Nanobody substitutions against Staphylococcus D-mannonate oxidoreductase

A glutamine at the start of a helix marked this site on Staphylococcus D-mannonate oxidoreductase, and all three CDR loops of the starting nanobody touched it. Beside it, CDR3 paired with a target strand and reached a neighbouring hydrophobic surface. All structures and outcomes here came from computation, and none was measured in an experiment.

Target sequence: MLQSLIIGMNQEKGEAVAKRIEGMGGKAIFIVANVIDKKAVEKAKTIVHNTFGKIDILINGAGENHP

Starting nanobody: QVQLQESGGGLVQAGGSLRLSCAASGSISSSNAMGWYRQAPGKEREFVAGITSGGRTDYADSVKGRFTISRDNAKNTVYLQMNSLKPEDTAVYYCAVAGIRIGSSWRFYDGLAAYWGQGTQVTVSS

Folding the sequences together gives this model.
């Protein structure tokens, strides 16, 4: 089972992405963080890795288009 | 841009109470998990209390039973009622947009937020 990490500022949009992934049989973790804040993003990745192991897919800017 | 404005801090004797308010700008209000954090000098910002958009709450062990987080969606405002205050509660308190969703659960972590307010000083004298 692939584990996706979703990072974004908007709870409702991030939850929607996570639920869509879960509905397709995947696992998703959504973290409320600003994708421009590199220290916050790296801390979030470390917490997830230490708690839940390796993440297979990273989605930055949930509810935003990522350049 | 997200703007968060804290108010209600001040000096209070041990055993006293304070109520902090956090006015959120724009569309932050009912659509986001919100948290209160605190920072003593030289320390990381410690998670205090969090509330999801759906109203679920979580608290640091050090404040359970003494602090209550709540929200008023019509006012775009989050509150922290702090009772039975202790000198070790002395800190700058920050409102924040924060949280980690794992399955249907939400968790809050020290030092981790998408956006921080300006902070309000709470000082508890013995």
């Amino acid at each position: 089972m692939l584990q996706s990490l979703i990072i974004g500022m908007n709870q409702e949009k991030g939850e929607a992405v996570a639920k869509r992934i879960e509905g397709m049989g995947g696992k998703a973790i959504f973290i409320v963080a600003n994708v421009i804040d590199k220290k916050a993003v790296e801390k979030a990745k470390t917490i997830v890795h230490n708690t839940f192991g390796k993440i297979d897919i990273l989605i930055n800017g949930a509810g935003e288009n990522h350049p | 841009q997200v703007q968060l404005q804290e108010s209600g801090g001040g000096l209070v004797q041990a055993g006293g109470s304070l109520r902090l308010s956090c006015a959120a700008s724009g569309s932050i209000s009912s659509s986001n998990a919100m948290g209160w954090y605190r920072q003593a000098p030289g320390k990381e910002r410690e998670f205090v209390a969090g509330i999801t958009s759906g109203g679920r709450t979580d608290y640091a062990d050090s404040v359970k039973g003494r602090f209550t987080i709540s929200r008023d969606n019509a006012k775009n405002t989050v509150y922290l009622q702090m009772n039975s205050l202790k000198p070790e509660d002395t800190a700058v308190y920050y409102c924040a947009v924060a949280g980690i969703r794992i399955g249907s659960s939400w968790r809050f972590y020290d030092g981790l937020a998408a956006y921080w307010g300006q902070g309000t000083q709470v000082t508890v004298s013995s």

Residues were numbered sequentially along each chain, not by an antibody scheme. Each candidate was built from and compared with the current lead, initially the starting nanobody.

1. S31H, G99S and R101S greatly reduced predicted binding. In CDR3, Gly99 and Arg101 had formed backbone hydrogen bonds with target Val32 and Phe30, and the arginine had salt-bridged target Glu15 and Glu22. Ser31 in CDR1 had rested against target Glu12. The candidate could not be placed reliably, but losing the positive charge beside two glutamates plausibly contributed.

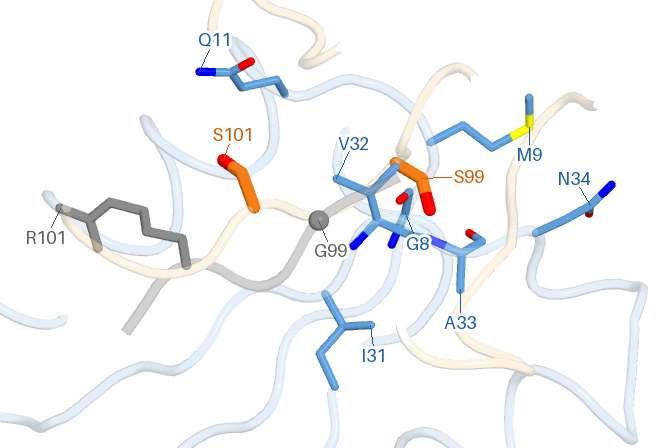
R101S and G99S overlaid on the earlier pose near target Gln11, Ile31 and Val32, with old side chains gray, new ones orange and target residues blue. These views use one predicted model apiece and draw its polar contacts as dashes; the text counts only contacts that most of the models share.

2. G99S with R101Y gave a poorer predicted binder. Its pose was uncertain. Tyrosine kept bulk at position 101 but could not replace the salt bridges, and serine may have crowded the backbone pairing with target Val32. Neither effect was isolated.

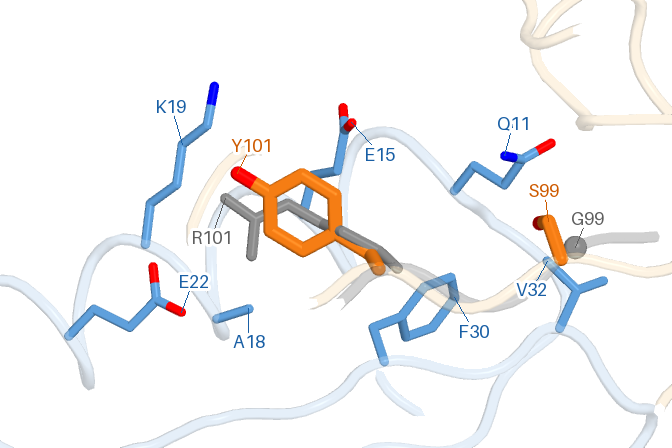
R101Y and G99S with target Glu15, Glu22, Phe30 and Val32.

3. With I102F, L112F and A113W in CDR3, predicted binding was sharply reduced. Ile102 had lain against target Ile29 and Phe52, and Leu112 against target Ala40 and Ala44, while Ala113 had only grazed the surface. No dependable pose emerged. Three larger, aromatic side chains together may have exceeded the available room.

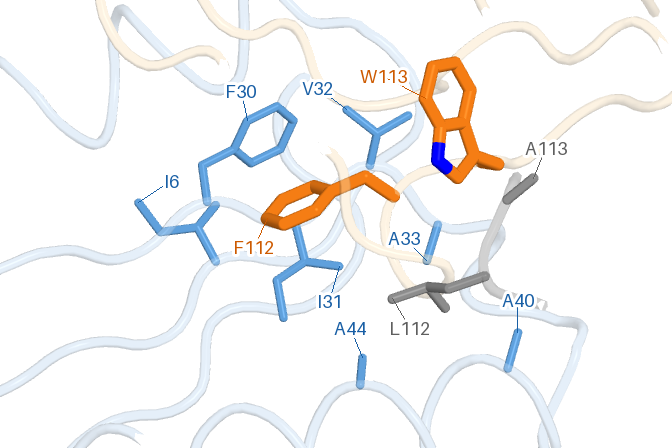
L112F and A113W overlaid on the earlier pose near target Ile31, Val32, Ala40 and Ala44.

4. I102Y and D110F reduced predicted binding. The first put a larger, hydroxyl-bearing ring where isoleucine had met target Ile29 and Phe52. The second removed the charge of Asp110, whose backbone had hydrogen-bonded to target Lys43. Either might have been unfavorable, but the model was too uncertain to show new contacts.

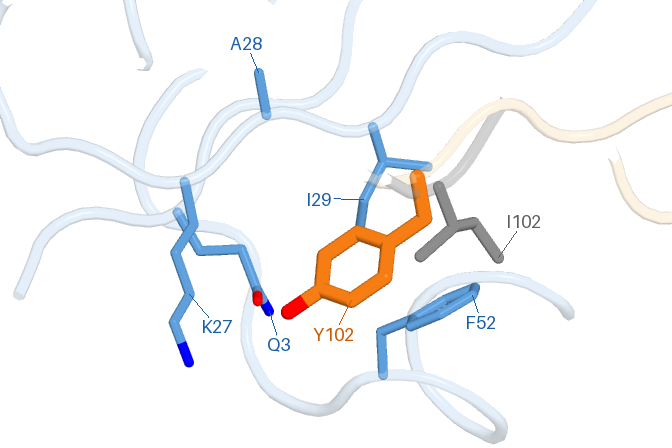
I102Y beside target Ala28, Ile29 and Phe52.

5. The candidate carrying R101N and I102M was a much poorer predicted binder. It had no trustworthy placement. Short, neutral asparagine could not reproduce the arginine's salt bridges to target Glu15 and Glu22, a likely cost, although flexible methionine beside target Ile29 may also have mattered.

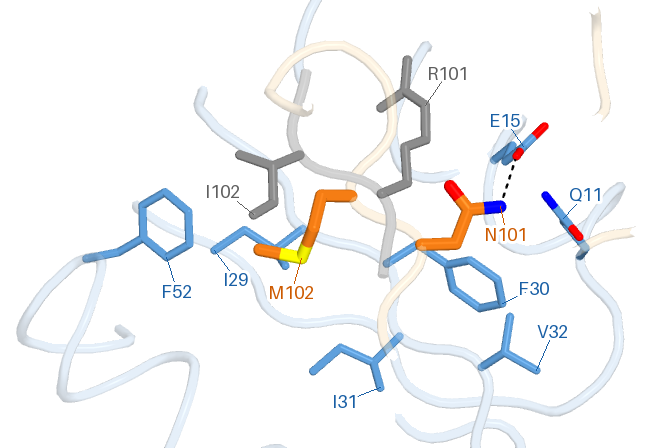
R101N and I102M with target Glu15, Ile29, Phe30 and Phe52.

6. A33P and I102T improved predicted binding, and both were carried forward. In CDR1, Pro33 traded alanine's backbone hydrogen bond to target Gln11 for packing against Gln11 and Val32, consistent with a nonpolar ring and no backbone NH. Thr102 still met target Ile29 and Phe52. Binder Ala114 gained contact with target Met9, and binder Tyr115 a hydrogen bond to target Asn34, while binder Asn32 and Asp110 lost their hydrogen bonds. The benefit could not be assigned to either substitution alone.

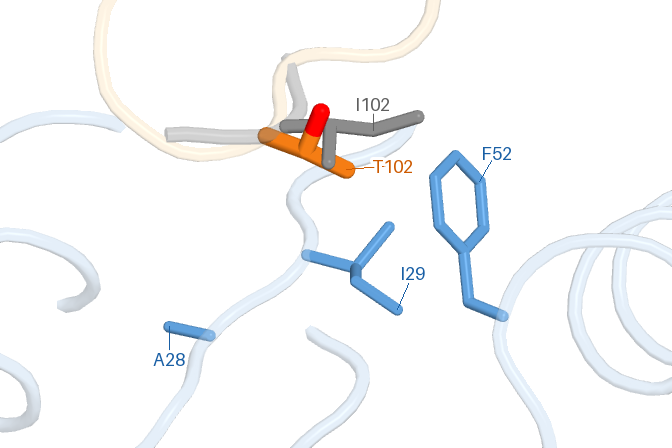
I102T beside target Ala28, Ile29 and Phe52.

7. After N32D, S53P and Y115F, predicted binding was greatly reduced. Ser53 in CDR2 had hydrogen-bonded to target Gln11, and Tyr115 in CDR3 to target Asn34 while leaning on Met9. Binder Asn32 had made only glancing contact. With no reliable pose, the two lost hydroxyls and the added negative charge all remained possible causes.

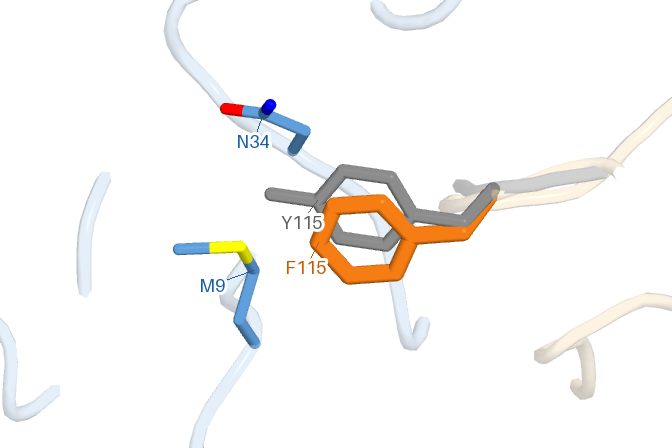
Y115F with target Met9 and Asn34.

8. G99V plus T102V produced a far poorer predicted binder. Its placement was unresolved. Valine resembled threonine in size and seemed chemically suited to target Ile29 and Phe52. Suspicion therefore fell more on position 99, where a branched side chain could have obstructed backbone pairing with target Val32.

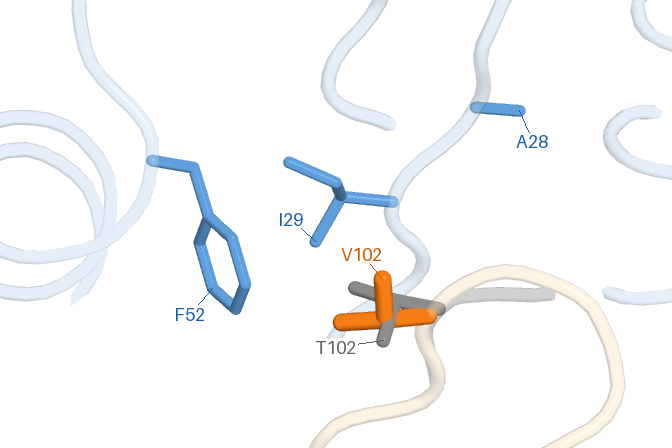
T102V beside target Ala28, Ile29 and Phe52.

9. S53T and L112F made a better predicted binder, which became the current lead. Thr53 kept the hydrogen bond to target Gln11 and added a backbone bond and packing against it. Leu112 had been touching target Ala44 and Ile47, and phenylalanine extended that reach to Ile31 and Lys43. Either the added methyl or the broad ring could have improved the fit. Phe112 was evidently acceptable here, without the substitutions that accompanied it in candidate 3.

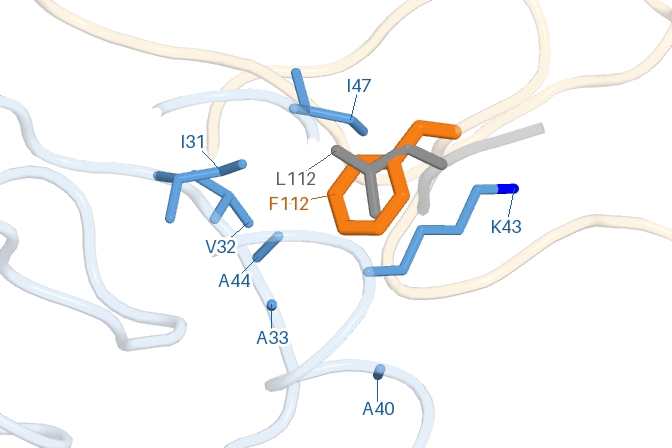
L112F among target Ile31, Lys43, Ala44 and Ile47.

10. With S31T and G103K, predicted binding was strongly reduced. Binder Ser31 had shared a backbone hydrogen bond with target Gln11, and Gly103 in CDR3 had brushed target Glu22 and Ala28. No convincing pose was obtained. Despite the nearby glutamate, lysine may have disturbed a loop shape that needed glycine.

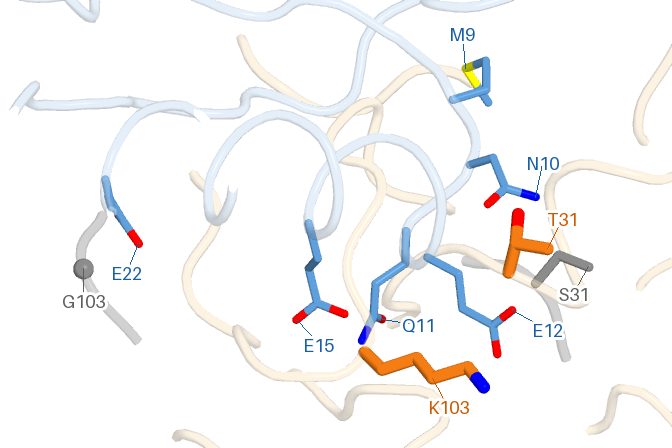
S31T and G103K overlaid on the earlier pose near target Gln11, Glu12, Glu15 and Glu22.

11. P33R and V97F yielded a much poorer predicted binder. Arg33 found no lasting partner where proline had fitted against target Gln11 and Val32. Phe97, at the base of CDR3, reached target Gln11, but binder Ala114 lost target Met9 and Ala33. The new ring apparently did not compensate for the lost packing.

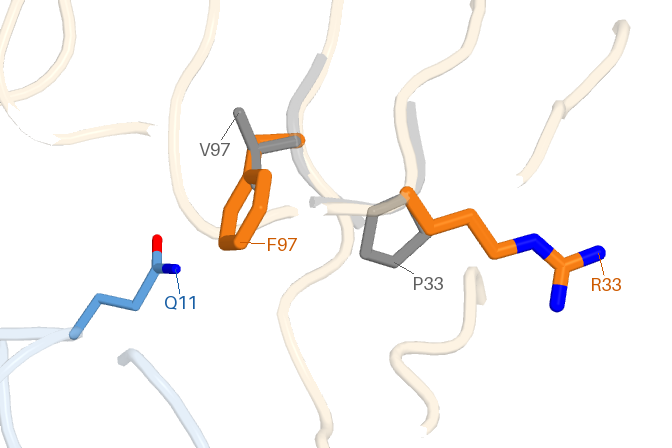
V97F and P33R near target Gln11, with the old binder overlaid on the new pose.

12. Combining S31T, I100V and G103K greatly reduced predicted binding. Ile100 in CDR3 had nestled against target Ile31 and Phe52, and the uncertain pose left valine's contacts unknown. The result echoed candidate 10, suggesting that the cause lay in the shared pair.

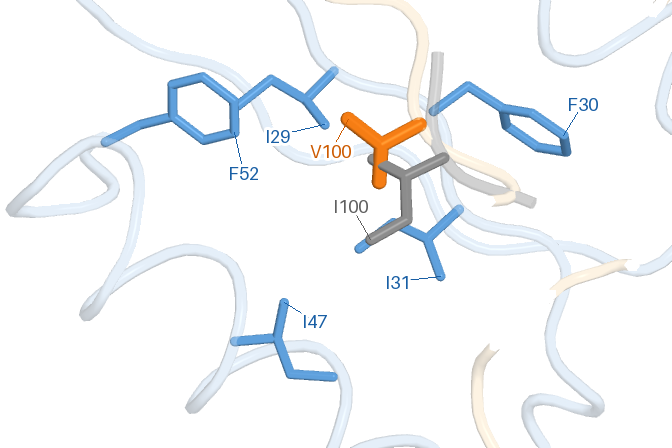
I100V among target Ile29, Ile31, Ile47 and Phe52.

13. A98Y with R107S was a far poorer predicted binder. Both CDR3 positions had been marginal contacts. Tyr98 found no stable partner, Ser107 only skimmed target Lys43 and Ile47, and the nanobody shifted. Binder Trp106 left target Gln11 and Phe30 for Ile47, binder Thr102 lost target Phe52, and binder Tyr109 engaged target Asp37. Bulk beside Gly99 may have forced the move, though the lost arginine could also have contributed.

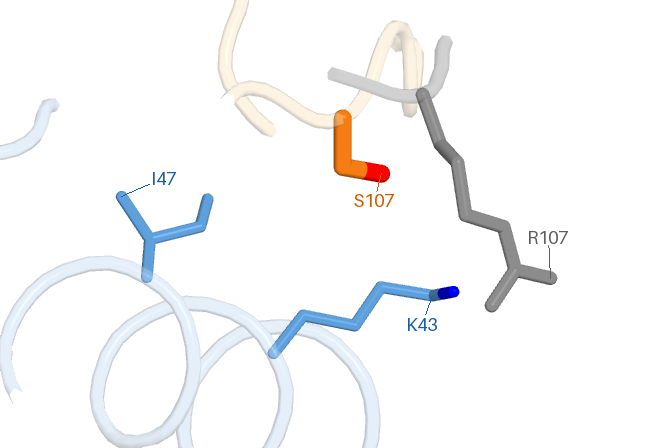
R107S near target Lys43 and Ile47, with the old binder overlaid on the new pose.

14. S31T and I100V left predicted binding essentially unchanged, and the current lead was retained. Thr31 preserved the backbone bond with target Gln11, and Val100 still met target Ile31 and Phe52. This candidate differed from candidate 12 only in keeping Gly103, which implicated G103K in that loss and probably in candidate 10.

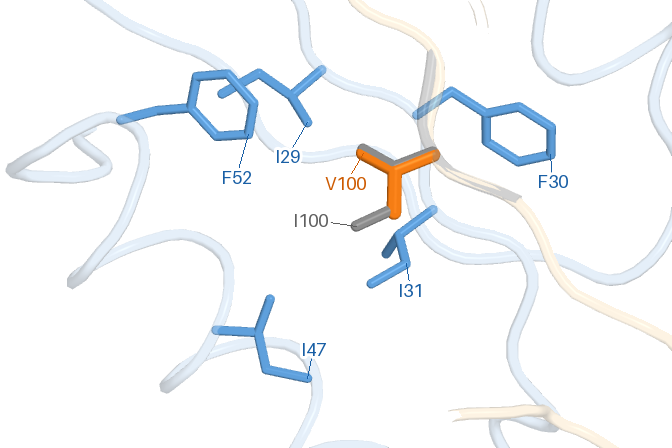
I100V with target Phe30, Ile31 and Phe52.

15. N32D and Y109K sharply reduced predicted binding. Binder position 32 remained peripheral, while Lys109 in CDR3 gave up tyrosine's packing against target Thr51. Binder Gly111 lost its backbone bond to target Lys43, and binder Ala114 lost target Met9, although contacts appeared with target Phe52 and Ala33. The missing ring may have mattered, as may N32D, shared with candidate 7.

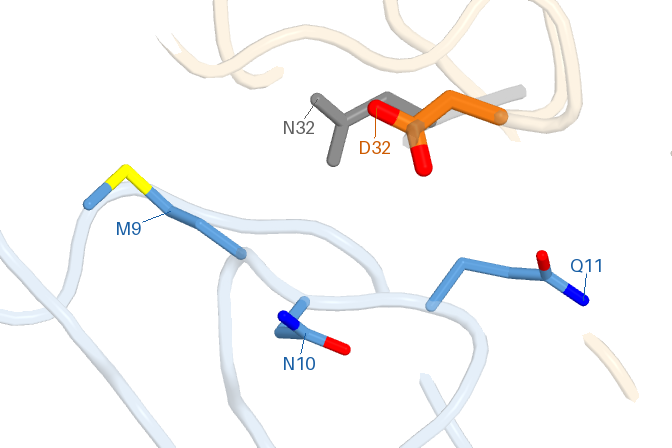
N32D beside target Met9, Asn10 and Gln11.

16. With R56S, I100V and G111E, predicted binding was improved, and all three were kept. Position 56 in CDR2 had no persistent target contact before or after. Val100 held target Ile31 but lost Phe52. Glu111 lacked glycine's backbone bond to target Lys43 and only grazed it, though charge attraction may have helped. Binder Asn32 gained packing against target Met9 and a hydrogen bond to the backbone of target Asn10. Contacts at the substituted positions did not explain the gain.

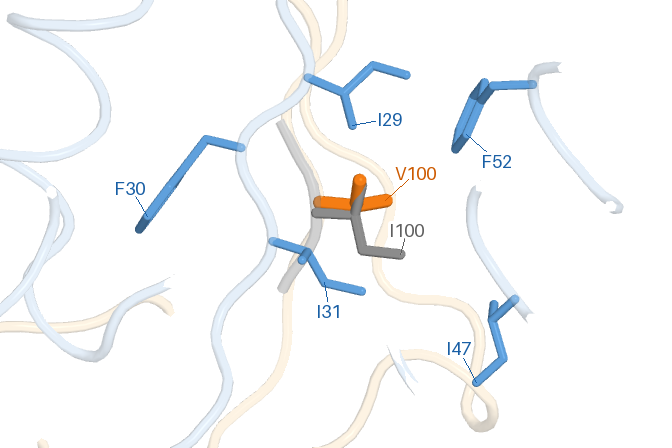
I100V with target Ile31, Ile47 and Phe52.

Candidate 16 was the best design overall, carrying A33P, S53T, R56S, I100V, I102T, G111E and L112F. It was a far better predicted binder than the starting nanobody, with moderate confidence in its modelled interface.

Final nanobody: QVQLQESGGGLVQAGGSLRLSCAASGSISSSNPMGWYRQAPGKEREFVAGITTGGSTDYADSVKGRFTISRDNAKNTVYLQMNSLKPEDTAVYYCAVAGVRTGSSWRFYDEFAAYWGQGTQVTVSS

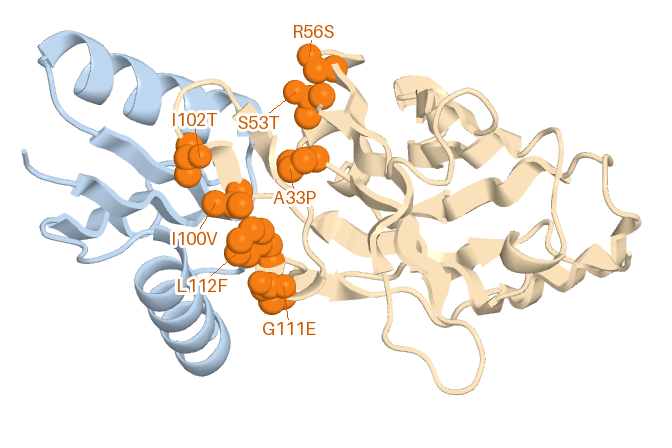
The final complex, with the target pale blue, the binder pale orange and side chains that differ from the start as orange spheres.

The predictions favored a CDR3 paired with the target strand at Phe30 and Val32 through binder Gly99 and Arg101, with the arginine's positive charge facing target Glu15 and Glu22. Around target Gln11 they favored compact Pro33, hydrogen-bonding Thr53 and aromatic Trp106. The target's hydrophobic Ile29, Ile31, Ile47 and Phe52 suited modest branched side chains at binder positions 100 and 102 and a phenyl ring at 112. Binder Asn32, Ala114 and Tyr115 covered the target loops bearing Met9 and Asn34, with the amide and the tyrosine supplying hydrogen bonds.

The clearest substitution to avoid was G103K. The predictions also disfavored combinations that replaced binder Gly99, Arg101 or Pro33, put aspartate at 32, or placed large aromatics at 97, 98, 102 or 113, although none of those was tested alone.